# Substitutions in a nanobody against a Streptomyces alpha/beta hydrolase

The target was an alpha/beta hydrolase from an unclassified Streptomyces, possibly a single domain of it: MTGLHVAEAGASGPLLLCLHGIGSSSAAFAPQLEGLAAHARVLAWDAPGYGRSPDPEAPLDLDGFADAAAGVIRARGSSAHVLGVSWGGVIALRLATRHPDLVDSVIVADSSAGSGT

The starting nanobody, numbered sequentially along its chain, was: QVQLVESGGGLVQAGGSLRLSCAASGFTIIGTLNAWYRQAPGKEREWVAAIYPSGGTTKYADSVKGRFTISRDNAKNTVYLQMNSLKPEDTAVYYCYVGGLFDYWGQGTQVTVSA

All structures and binding outcomes here are computed predictions, with no measured affinities behind them.

1. F27I+Y52H was tried on the starting design, the first incumbent. Phe27 in CDR1 had no stable contact, while Tyr52 in CDR2 lay against target Gly49, Asp55 and Pro56 and hydrogen-bonded to the Pro56 backbone. Once both substitutions were made, the predicted interaction was undermined. The variant could not be placed reliably. Histidine may have been too short to replace tyrosine, but the substitutions were not tested separately.

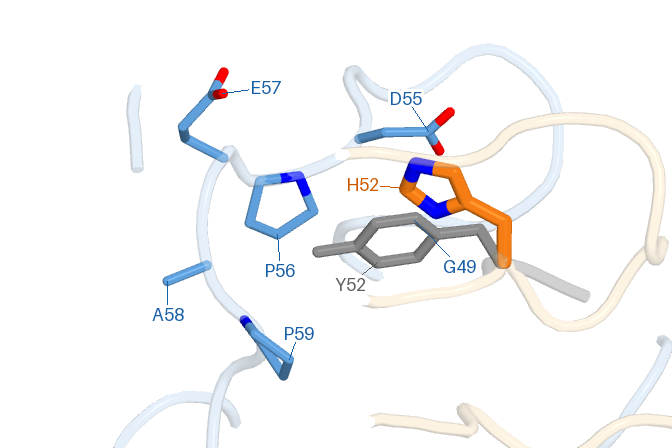
Y52H laid onto the earlier pose near target Gly49, Asp55 and Pro56, with the old side chain gray, the new one orange and target residues blue. The close-ups each come from a single predicted structure, whose polar contacts are dashed; the description keeps to bonds found in a majority of the models.

2. L33F+G100F changed Leu33 in CDR1, which rested on target Pro59, and Gly100 in CDR3, which grazed target Ile22 and Trp87. Under this variant, interaction was predicted to be disfavored. No dependable binding geometry emerged, and either added ring could have crowded the interface.

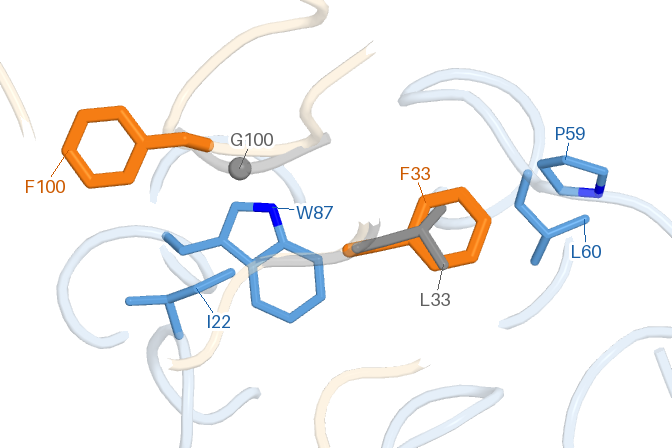
L33F+G100F with target Ile22, Pro59, Leu60 and Trp87.

3. P53R replaced a CDR2 proline that sat against target Tyr50. Applied to the incumbent, it disfavored predicted binding. The pose became uncertain, perhaps because a long, charged side chain could not reproduce proline's compact fit against an aromatic ring.

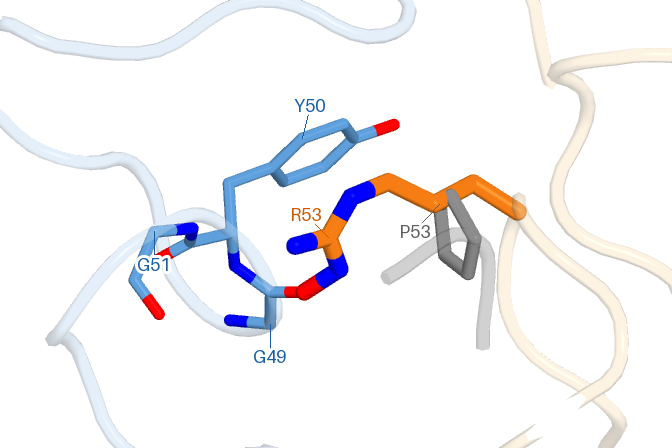
P53R with target Gly49, Tyr50 and Gly51.

4. I30Y+S54I altered Ile30 in CDR1, which had no lasting contact, and Ser54 in CDR2, which brushed target Gly49, Tyr50 and Gly51. For this variant, expected binding was weaker than the incumbent's. No trustworthy pose was found. Both substitutions added bulk, but neither could be singled out.

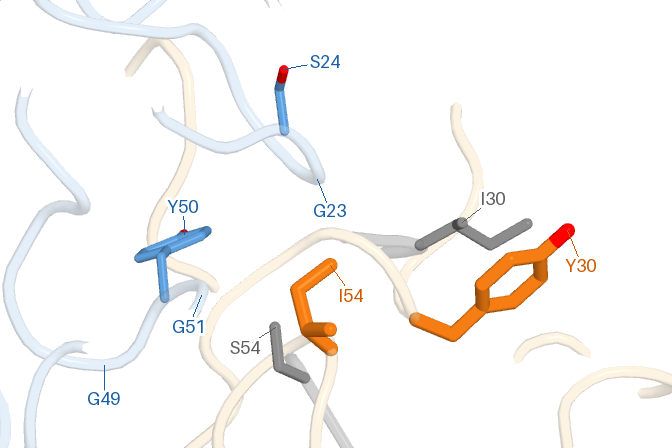
I30Y+S54I with target Gly23, Ser24 and Gly49 to Gly51.

5. T57F replaced a CDR2 threonine that hydrogen-bonded to target Asp55. Once it was made, the modelled interaction was weakened. The binder's placement was unresolved; a large nonpolar ring was probably a poor neighbor for a carboxylate.

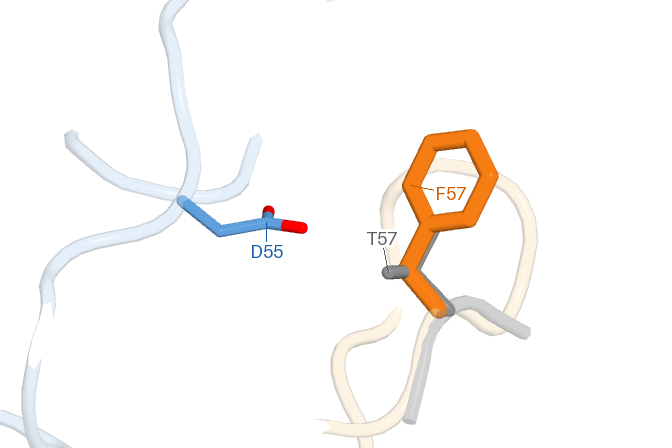
T57F with target Asp55.

6. L33I exchanged the leucine on target Pro59 for its isomer. Under this variant, predicted interaction was strongly favored, and it became the incumbent. Ile33 touched both Tyr50 and Pro59 of the target. Binder Ala35 and Tyr97 also settled onto Pro59, and binder Tyr52 gained a hydrogen bond to the backbone of target Glu57. Branching nearer the backbone apparently let the surfaces fit more closely without any change in side-chain size.

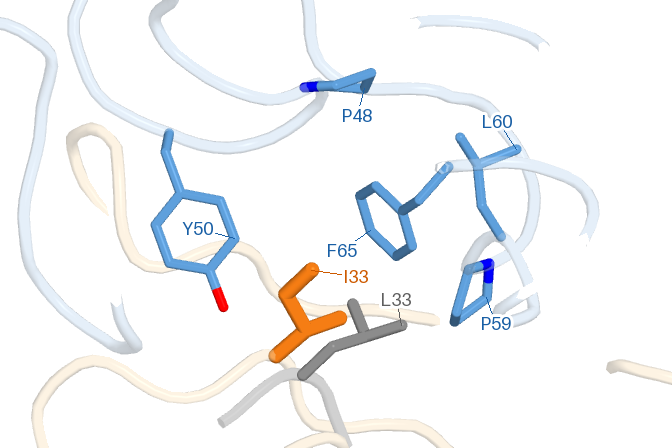
L33I with target Pro48, Tyr50, Pro59, Leu60 and Phe65.

7. L101F changed a CDR3 leucine lying against target Trp87 and Val90. Applied to the incumbent, it was about neutral for predicted binding and was not kept. Phe101 retained both contacts and added target Ser86, suggesting spare room but little reward for filling it.

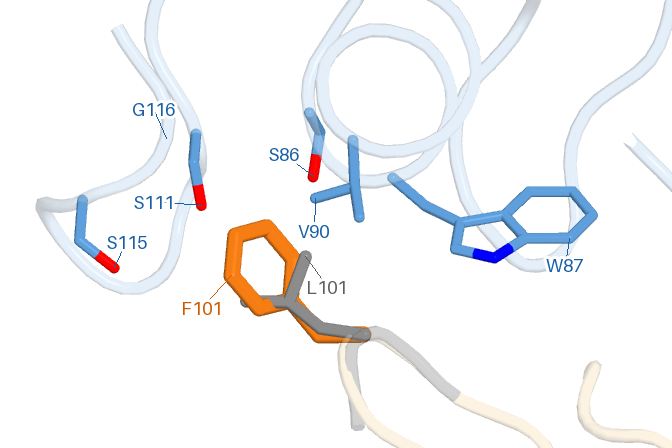
L101F with target Ser86, Trp87 and Val90.

8. I33F replaced the isoleucine touching target Tyr50 and Pro59. For this variant, expected binding was far weaker than the incumbent's. The model no longer settled on a pose. The site probably could not accommodate a rigid ring, which may also explain variant 2.

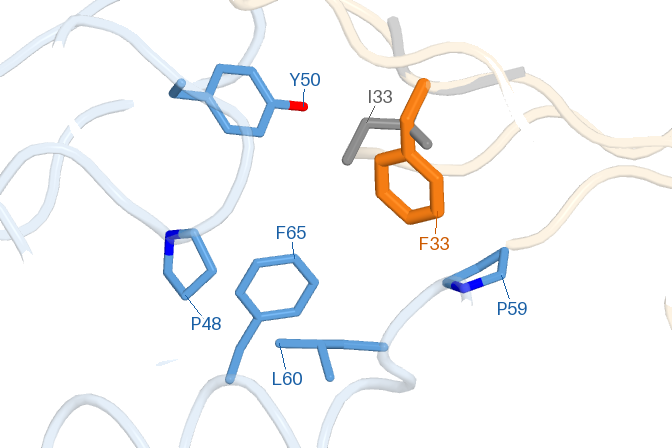
I33F with target Tyr50, Pro59 and their neighbors.

9. K59N shortened a CDR2 lysine that lay along target Asp55 and Glu57. Once it was made, the predicted interaction was severely undermined. Asn59 hydrogen-bonded to the backbone of target Pro56 and Glu57 and still touched Glu57, but no longer covered Asp55. Binder Tyr52 also lost its bond to Glu57. The new hydrogen bonds seemingly could not make up for the shorter reach.

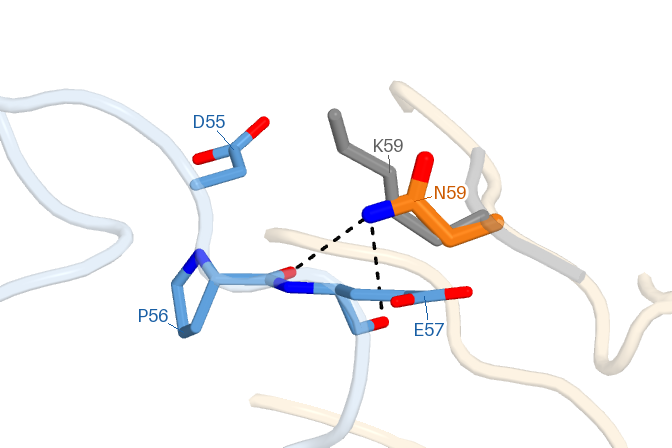
K59N with target Asp55, Pro56 and Glu57.

10. L101P put proline in place of the leucine on target Trp87 and Val90. Under this variant, predicted interaction was essentially unaffected, and the incumbent stayed. Pro101 kept Trp87 and traded Val90 for target Ile22 and Ile91, so this hydrophobic patch seemed to accept more than one arrangement.

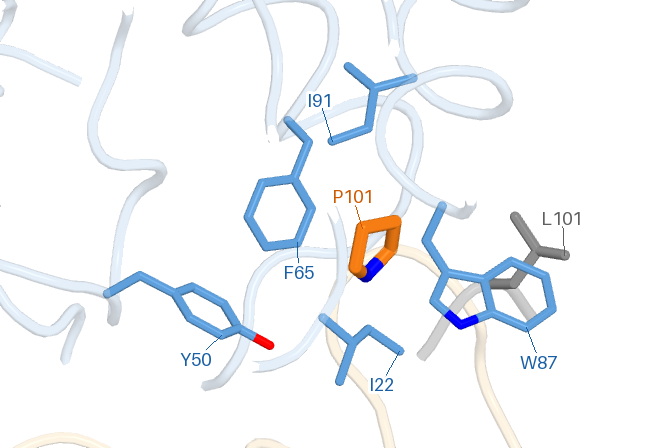
L101P, with the old binder laid onto the new pose, near target Ile22, Trp87 and Ile91.

11. Y52V+G99V changed Tyr52, which covered target Gly49, Asp55 and Pro56 and hydrogen-bonded to the backbone from Pro56 to Ala58, and Gly99 in CDR3, which skimmed target Ile22. Applied to the incumbent, the pair heavily disfavored predicted binding. No reliable complex emerged. Losing tyrosine's ring and hydroxyl was a plausible cause, though this variant alone could not establish it.

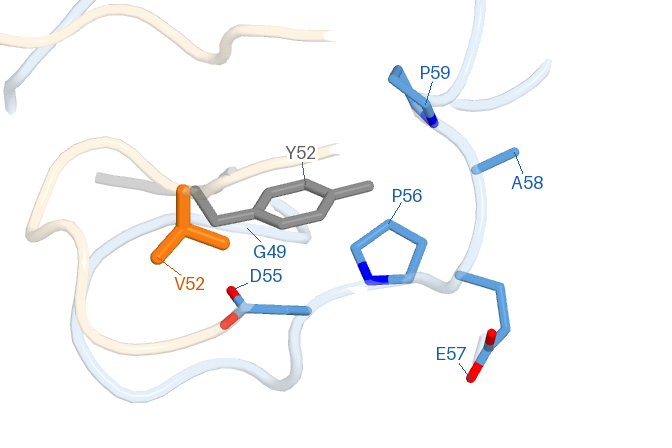
Y52V laid onto the earlier pose near target Gly49 and Asp55 to Pro59.

12. P53G+Y97H altered the proline on target Tyr50 and the CDR3 tyrosine on target Pro59. For this variant, expected binding was much weaker than the incumbent's. Its position on the target was unclear. Glycine may have loosened CDR2, and histidine offered less nonpolar surface, but their effects were inseparable.

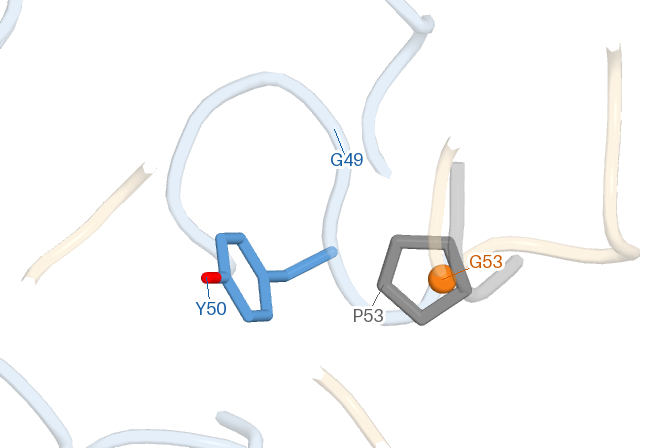
P53G with target Gly49 and Tyr50.

13. L101Y again replaced the leucine against target Trp87 and Val90. Once it was made, the predicted interaction stayed at about the incumbent's level, and Leu101 remained. Tyr101 kept both contacts and also touched and hydrogen-bonded to target Ser86. A bond this near the interface's edge may merely have replaced one to water.

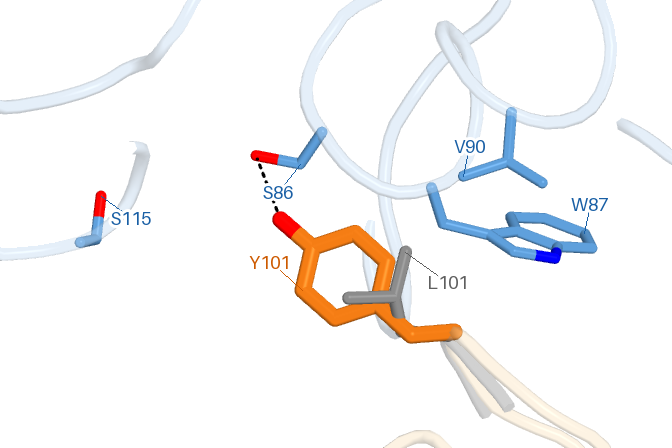
L101Y with target Ser86, Trp87 and Val90.

14. G100M added a side chain to the glycine grazing target Ile22 and Trp87. Under this variant, predicted interaction was little changed, and it was not retained. Met100 leaned on Ile22, and its backbone hydrogen-bonded to Trp87. Fixing a flexible side chain in place may have offset these gains.

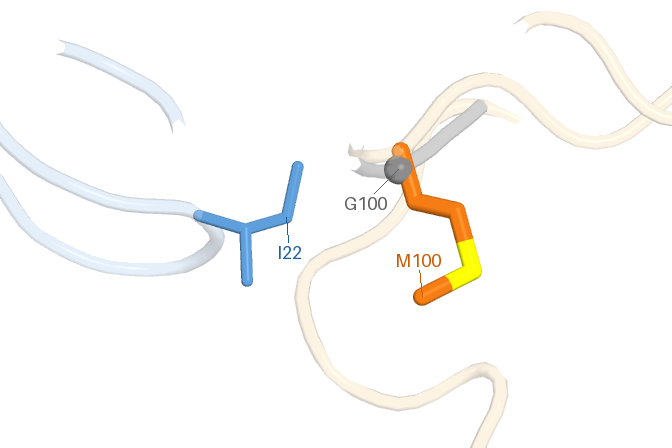
G100M with target Ile22.

15. G100Y+F102Y changed the same glycine along with Phe102 in CDR3, which had no consistent contact. Applied to the incumbent, the pair favored predicted binding, and both were carried forward. The Tyr100 backbone hydrogen-bonded to target Trp87, and Tyr102 met target Val90, although binder Asp103 now lay near the like charge of target Asp61. Met100 had made the same hydrogen bond without benefit, so that bond alone was an unlikely explanation. Neither tyrosine could be credited individually.

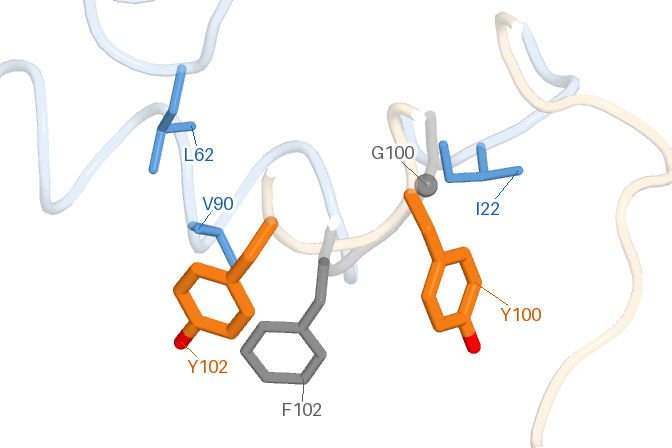
G100Y+F102Y with target Ile22, Leu62 and Val90.

16. S54A removed the hydroxyl from Ser54, which by then hydrogen-bonded to the backbone of target Gly49 and Gly51. For this variant, expected binding was on par with the incumbent's, and serine stayed. Ala54 made no persistent contact, implying that those bonds contributed little.

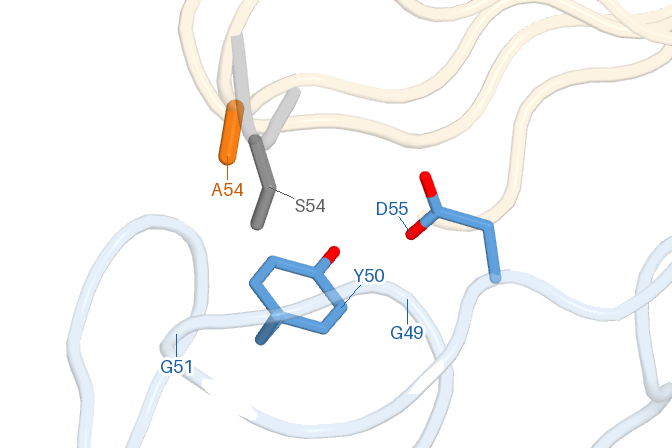
S54A with target Gly49, Tyr50, Gly51 and Asp55.

17. I33K put lysine in place of the isoleucine against target Tyr50 and Pro59. Once it was made, the predicted interaction was greatly weakened. The binder could not be positioned with any certainty. Burying a charge between these two rings was probably costly.

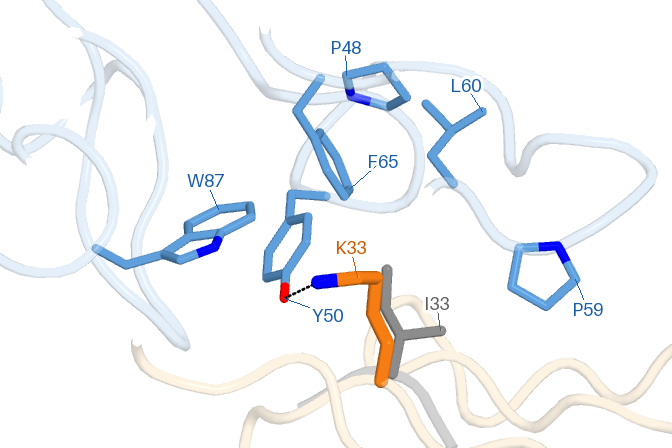
I33K with target Tyr50, Pro59 and surrounding residues.

18. K59Y replaced the lysine that lay along target Asp55 and Glu57 and now formed a salt bridge with Glu57. Under this variant, predicted interaction was roughly unaffected, and lysine was kept. Tyr59 covered both residues and hydrogen-bonded to Asp55, while binder Tyr52 and Thr57 lost their bonds to Glu57 and Asp55, respectively. Taken with K59N, this suggested that reach mattered more than positive charge, and that the lost Tyr52 bond did not explain the earlier result.

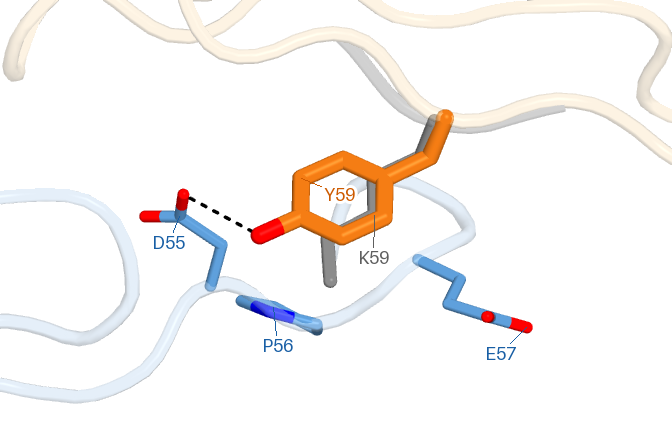
K59Y with target Asp55, Pro56 and Glu57.

19. G99V, this time alone, replaced the glycine skimming target Ile22. Applied to the incumbent, it strongly favored predicted binding and was kept. Val99 nestled against target Asp61, Leu62 and Phe65. Binder Thr32 and Tyr100 gained contact with target Ile22, and binder Tyr97 with Asp61. The added nonpolar packing apparently outweighed the lost hydrogen bonds from binder Tyr52, Thr57 and Tyr97 to target Glu57, Asp55 and Leu60, respectively. This pointed to Y52V as the liability in variant 11, although CDR3 had changed in between.

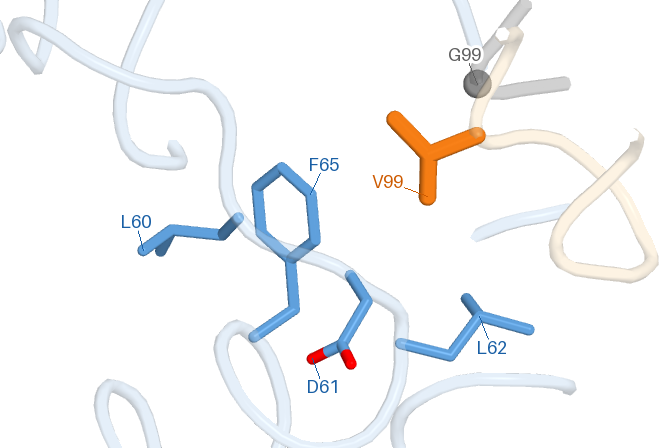
G99V with target Leu60, Asp61, Leu62 and Phe65.

The best design carried L33I+G99V+G100Y+F102Y, had a confidently modelled interface and was predicted to bind far better than the start. Its sequence was: QVQLVESGGGLVQAGGSLRLSCAASGFTIIGTINAWYRQAPGKEREWVAAIYPSGGTTKYADSVKGRFTISRDNAKNTVYLQMNSLKPEDTAVYYCYVVYLYDYWGQGTQVTVSA

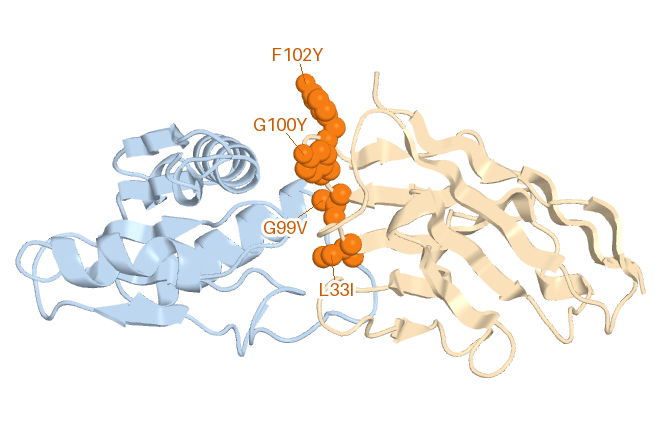
The final complex, with the target pale blue, the binder pale orange and side chains that differ from the start as orange spheres.

The predictions favored compact, branched, nonpolar side chains at two binder positions: Ile33 against target Tyr50 and Pro59, and Val99 against target Leu62 and Phe65. Binder Ala35, Trp47 and Ala50 also enclosed Pro59, while Tyr52 and Pro53 covered the target loop around Gly49, Tyr50 and Pro56; every variant that altered Tyr52 or Pro53 fared worse. Binder position 59 appeared to need a long side chain with a polar tip, lysine or tyrosine, spanning target Asp55 and Glu57. Tyrosines at 100 and 102 were favored as a pair, whereas position 101 tolerated varied side chains and position 54 accepted serine or alanine.

The predictions argued against phenylalanine or lysine at binder position 33, arginine at 53, phenylalanine at 57 and asparagine at 59. Overall, they rewarded close nonpolar fit on this target more consistently than additional hydrogen bonds.